# Redesigning a Minibinder for a MoaD/ThiS Family Protein

Target, a MoaD/ThiS family protein from Xanthomonadaceae: MDRKEDGAAASAPSLADVVVLIPSGLRRFTGQAGSVDVQAETVGQALRLISDQYPLLRTQMFAGDQQLRRFINVFLNSKDIRFLQQEQTPLRPQDVITILPAIAGG

Starting 69-residue minibinder: RRERLRRIFEEYSEKIFNSNPEESFKFLVEANDLLFDVLEEDDDVDEDDRDFASFLFEFLYSRHQRKLQ

Co-folded model of the target and the binder:
Amino acid sequence: MDRKEDGAAASAPSLADVVVLIPSGLRRFTGQAGSVDVQAETVGQALRLISDQYPLLRTQMFAGDQQLRRFINVFLNSKDIRFLQQEQTPLRPQDVITILPAIAGG
Amino acid sequence: RRERLRRIFEEYSEKIFNSNPEESFKFLVEANDLLFDVLEEDDDVDEDDRDFASFLFEFLYSRHQRKLQ
């Protein structure tokens, strides 16, 4: 009965196994982990999953209304997501997300 | 401290210039980490040194972005 509209198997589920790289300046908030494996559909989802797993990291990355802080740069592979689809940027298997806080924190 | 920041910049500017986009990104991340390490060695961070490091990183970031175009 439920098989009629499911012929589009080419549109795989968007969940992807990806790695989030944690820079040295933030590792004190992830128990010294330099990378975290997550399964997610978009960059934003991956970042939220990491923040749920590491509450101390969450406070460094997000403002109180769950907005990513402007001084946190996020790269998908080698590209700044500001030039992609921001938090909505879709993930593919074995993508690498890199979190890179800006130095100008004063 | 400023000389150490400058040497990191000079080294990584050359590495980024001579690399492909994927290698360039790796160098950009390494440079960012090294610049932060220099700034965090003392408890008393000088705002001028932080601004200088930020300026140097923006140059490295720019160079990397140019390789993506």

The binder's second and third helices faced a site combining the target's strand residues F75, T98 and L100, a largely polar loop around S78, and the tail from P101 onward. All structures and binding effects described here came from computation rather than experiment.

## 1. F57M and L68P

Binder F57 lay against target L100 and I103, and binder L68 against target K79. With both mutations, predicted binding was essentially unchanged, and the starting design remained the running best. M57 only grazed target I103 and P68 made no lasting contact, suggesting that neither original side chain was essential.

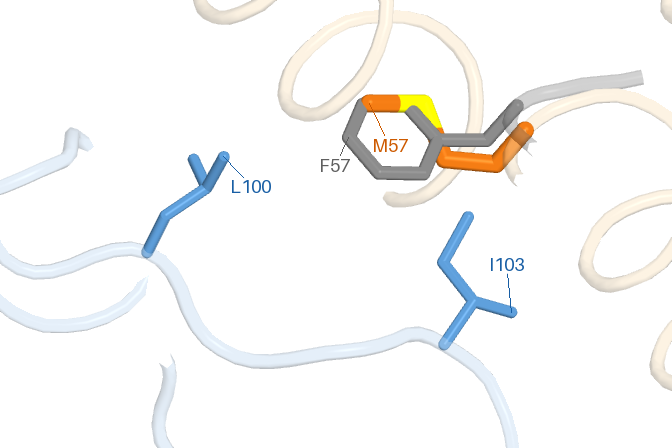
F57M near target L100 and I103, with the old side chain gray, the new one orange and target residues blue. These views use one predicted model apiece and draw its polar contacts as dashes; only those that persist from model to model count as bonds in the text.

## 2. F25S

Binder F25 rested on target F75, N77, S78 and T98. Serine made predicted binding far weaker, and the candidate could not be placed reliably on the target. Such a small, polar side chain probably left this patch uncovered.

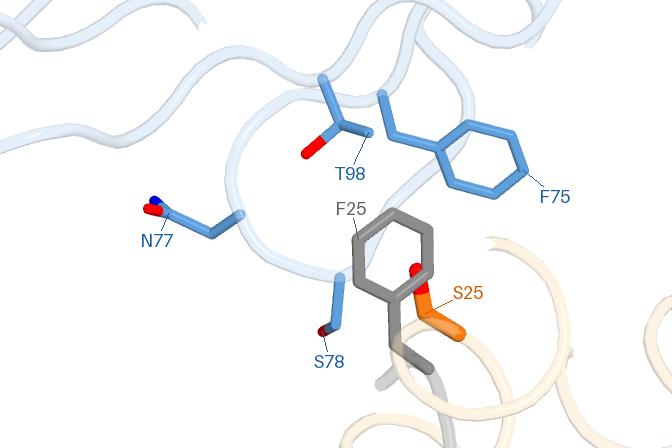
F25S with target F75, N77, S78 and T98.

## 3. F25Y and E47V

This candidate added a hydroxyl to the binder ring facing target F75 and replaced E47, which had no stable contact. Predicted binding was far weaker, with no dependable bound structure. The hydroxyl may have been hard to accommodate, although E47V could also have been responsible.

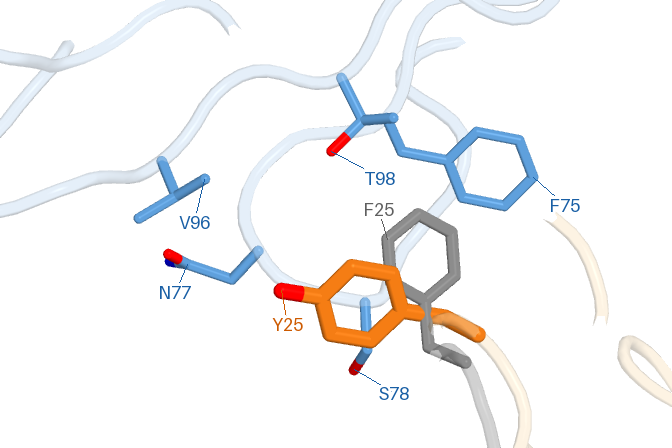
F25Y with target F75, N77, S78, V96 and T98.

## 4. D33E

Binder D33 brushed target P23 and S24. Lengthening it to glutamate left predicted binding about level. E33 formed a hydrogen bond to target S24, but such bonds compete with water and may yield little net gain.

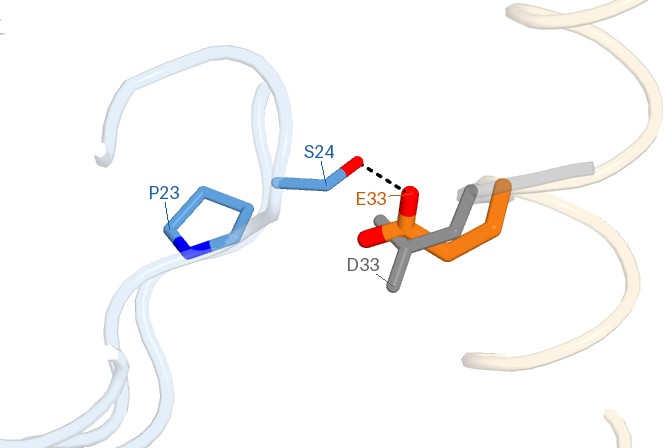
D33E beside target P23 and S24.

## 5. F57Q

Glutamine replaced the binder ring that touched target L100 and I103. Predicted binding was stronger, and this candidate became the running best.

Q57 hydrogen-bonded to the backbone of target P101 and I103 and lay against A102 and I103. Elsewhere, binder L28 reached target L100, L39 reached target I103, and D33 bonded to the target S24 backbone. An extended tail exposes backbone groups that an amide can satisfy and a phenyl ring cannot, which likely explained the gain.

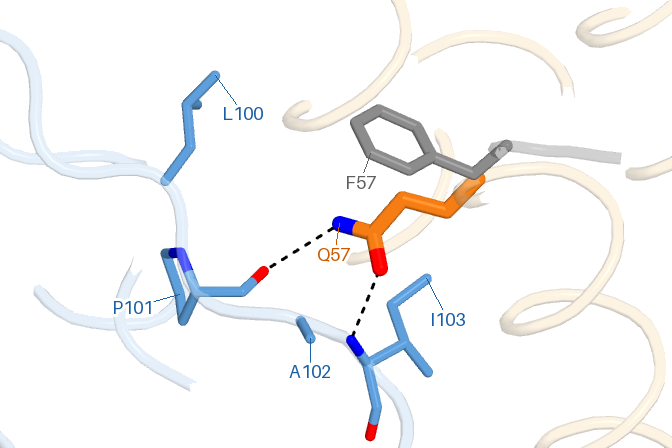
F57Q with target L100, P101, A102 and I103.

## 6. F36E and Q57F

Binder F36 covered target G25, P101 and I103, while Q57 held the tail's backbone. Mutating both gave weaker predicted binding. E36 scarcely reached target I103, and F57 touched only target L100. Losing the backbone bonds probably hurt, and a charge in place of F36's nonpolar surface may have added to the cost.

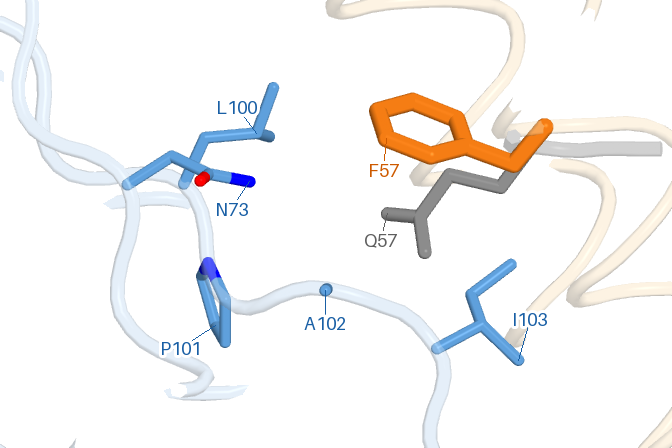
Q57F with target N73 and L100 through I103.

## 7. L28Y and E40Q

Binder L28 contacted target L100, and E40 skimmed target S24 and G25. The pair made no appreciable difference to predicted binding. Y28 spanned target F75 and L100, and Q40 grazed target R28, but binder N32 lost touch with target L100. The larger ring seemed tolerated, perhaps trading one contact for another.

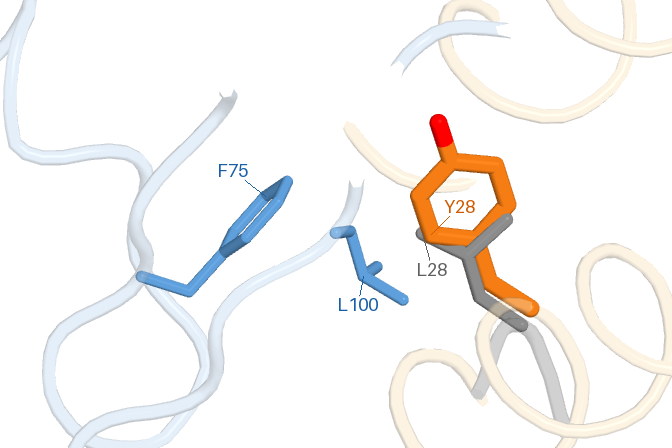
L28Y beside target F75 and L100.

## 8. F25T

Threonine replaced binder F25 over target F75, N77, S78 and T98. Predicted binding held steady. T25 still touched target F75 and hydrogen-bonded to S78, while binder L28 and H64 also met target F75. Threonine's methyl group may have preserved nonpolar contact that serine could not, though the two were tried in different backgrounds.

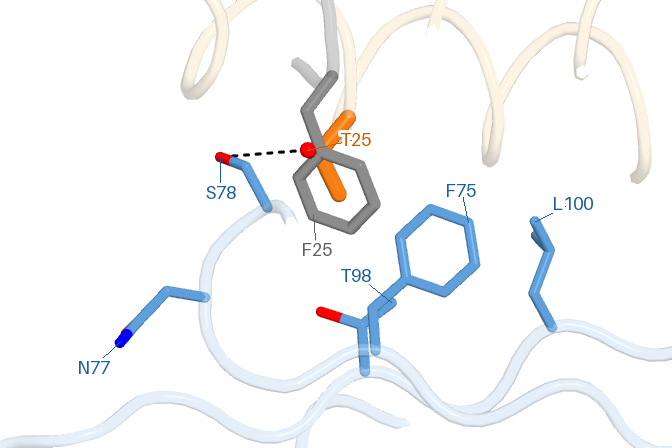
F25T with target F75, N77, S78, T98 and L100.

## 9. F25N and L68N

Asparagines replaced binder F25, on the target F75 patch, and L68, beside target K79. The candidate was predicted to bind far more weakly, and its placement was uncertain. Since position 68 had tolerated proline, a polar amide against the aromatic patch was the likelier cause.

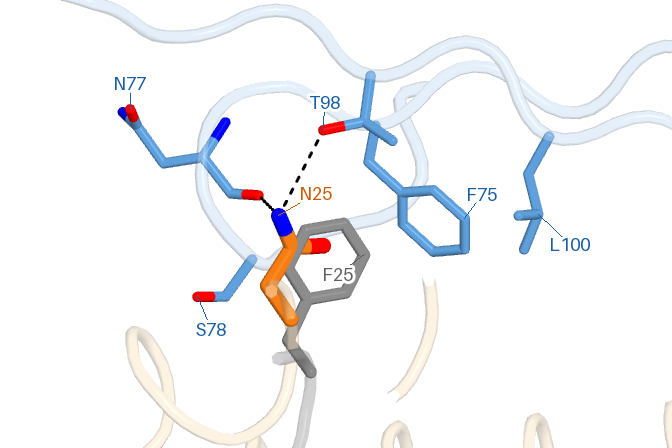
F25N with target F75, N77, S78, T98 and L100.

## 10. L28S

Binder L28, which leaned on target L100, was shortened to serine. Weaker predicted binding followed. S28 kept no consistent target contact, suggesting that this position needed enough nonpolar bulk to reach the target leucine.

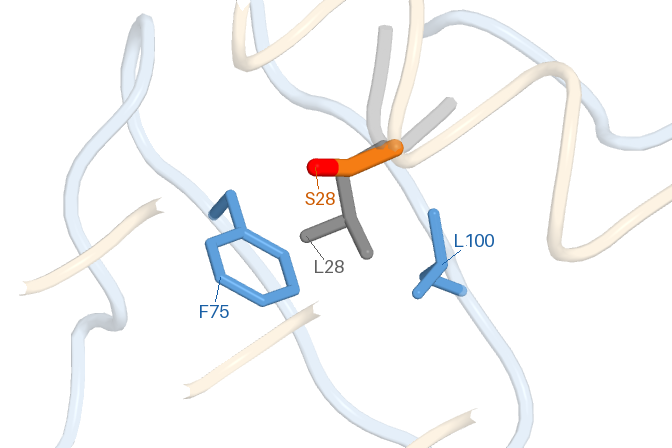
L28S near target F75 and L100.

## 11. F25L and D51R

Leucine replaced binder F25 on the target F75 patch, and arginine replaced D51, which had no regular target contact. Predicted binding grew stronger, making this the running best.

L25 retained contact with target F75 and T98, while R51 stayed clear. Binder N32 gained a bond to the target P101 backbone, F36 reached target A102, and L68 reached target S78. A smaller hydrophobic residue may have let the helices settle better, but the charge reversal could also have contributed.

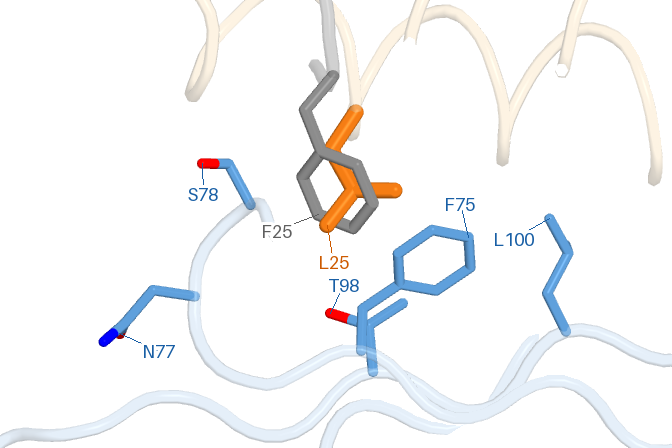
F25L with target F75, N77, S78, T98 and L100.

## 12. L28V and N32H

Binder L28 and N32 both touched target L100, and N32 also bonded to the target P101 backbone. Together, the mutations weakened predicted binding. H32 kept that bond and spread over target L100, P101 and I103, but V28 hardly reached L100. Binder V29 lost target L100, and F36 lost target P101 and A102. Valine may have been too short, or histidine may have displaced its neighbors.

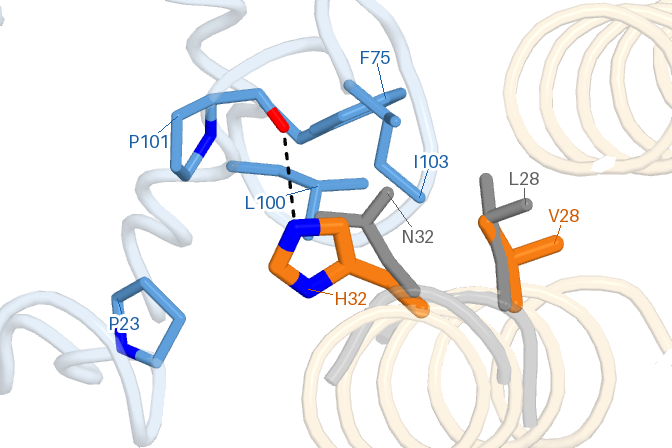
N32H and L28V with target P23, F75, L100, P101 and I103.

## 13. R50L and Q57E

Binder R50 bonded to the backbone of target A104, and Q57 to that of P101 and I103. Predicted binding stayed much the same after both mutations. L50 lay against target G105, while E57 kept the bond to target I103 but lost the one to P101, as expected for a carboxylate unable to donate a hydrogen bond. Partial backbone pairing may have sufficed, or L50 may have compensated.

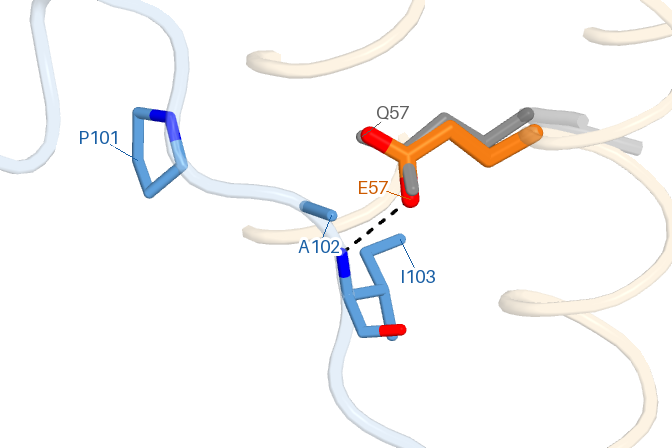
Q57E beside target P101, A102 and I103.

## 14. N32T and E41N

Binder N32 touched target L100 and bonded to the P101 backbone, whereas E41 had no persistent contact. This candidate showed stronger predicted binding and became the running best.

T32 kept the contact with target L100 but not the bond, and N41 remained off the interface. Binder F36 and L39 also lost contacts with the target's tail, so the contacts did not explain the gain. Threonine's methyl may have suited the target leucine, but neither mutation was tested alone.

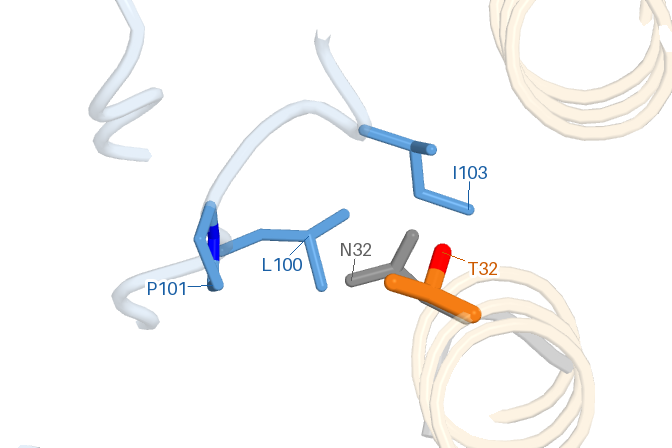
N32T with target L100, P101 and I103.

## 15. F9G and L68H

Binder F9, in the first helix, lay outside the interface, while L68 touched target S78 and K79. The mutations left predicted binding about where it was. G9 made no contact, and H68 kept leucine's partners while hydrogen-bonding to target S78. Either those bonds added little, or glycine, which tends to destabilize helices, offset them.

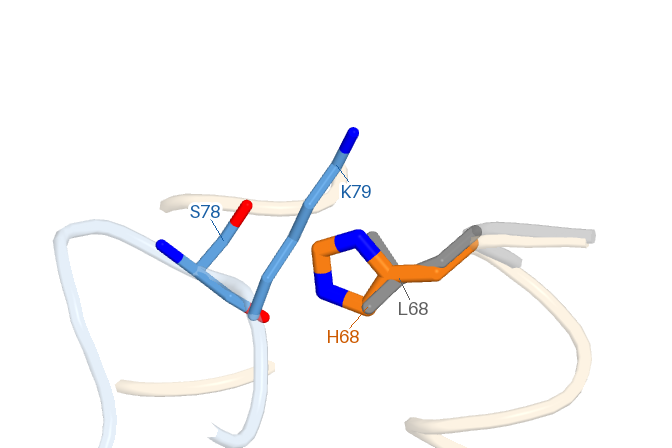
L68H beside target S78 and K79.

## 16. L25F and L35F

Phenylalanines replaced binder L25, against target F75 and T98, and L35, against target I103. Predicted binding was weaker. Both rings kept those partners and F25 added target S78, but binder H64 and L68 lost close contact with S78, as did D33 with target S24. The extra bulk at either position may have disturbed the fit nearby.

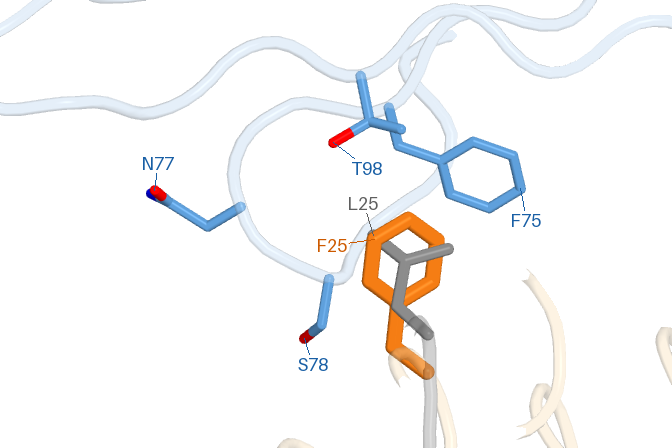
L25F with target F75, N77, S78 and T98.

## 17. H64Q

Binder H64 nestled against target S78 and hydrogen-bonded to its backbone. Glutamine yielded weaker predicted binding. Q64 preserved the bond but not the close contact, suggesting that the histidine ring's fit mattered as well as its hydrogen bonding.

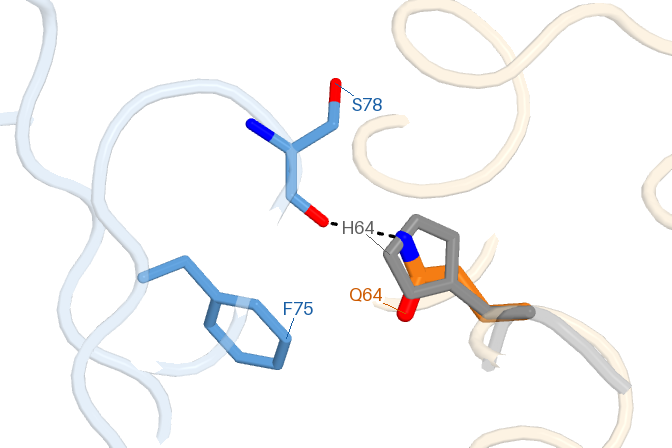
H64Q near target F75 and S78.

## What the target wants

The best design overall was candidate 14, which carried F25L, N32T, E41N, D51R and F57Q and was predicted to bind far more strongly than the starting design.

Final sequence: RRERLRRIFEEYSEKIFNSNPEESLKFLVEATDLLFDVLENDDDVDEDDRRFASFLQEFLYSRHQRKLQ

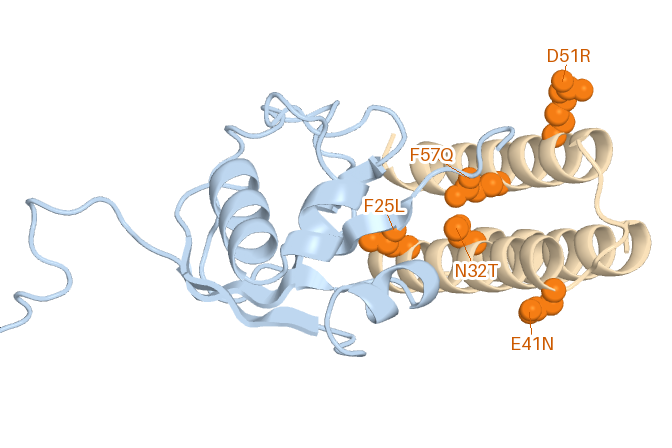
The final complex, with the target pale blue, the binder pale orange and side chains that differ from the start as orange spheres.

The predictions favored nonpolar cover for the target's strands. Binder position 25, facing target F75 and T98, did best in designs with leucine and tolerated threonine. Position 28 needed the reach of leucine or tyrosine to meet target L100, alongside binder V29 and T32.

Along the target's tail, the predictions favored a backbone hydrogen-bonding partner at binder position 57, with glutamine the best supported, and retained L35 and F36 against target I103. At the polar loop they preferred histidine at binder position 64. Binder Y61 bonded to target D80 throughout the successive best designs' start and finish but was never varied, while position 68 was permissive.

The predictions argued against serine at binder positions 25 and 28 and glutamine at 64. Evidence from paired mutations also cautioned against asparagine or tyrosine at 25, valine at 28, histidine at 32, phenylalanine at 35 and glutamate at 36. Extra hydrogen bonds at the edges of the site brought no clear predicted gain.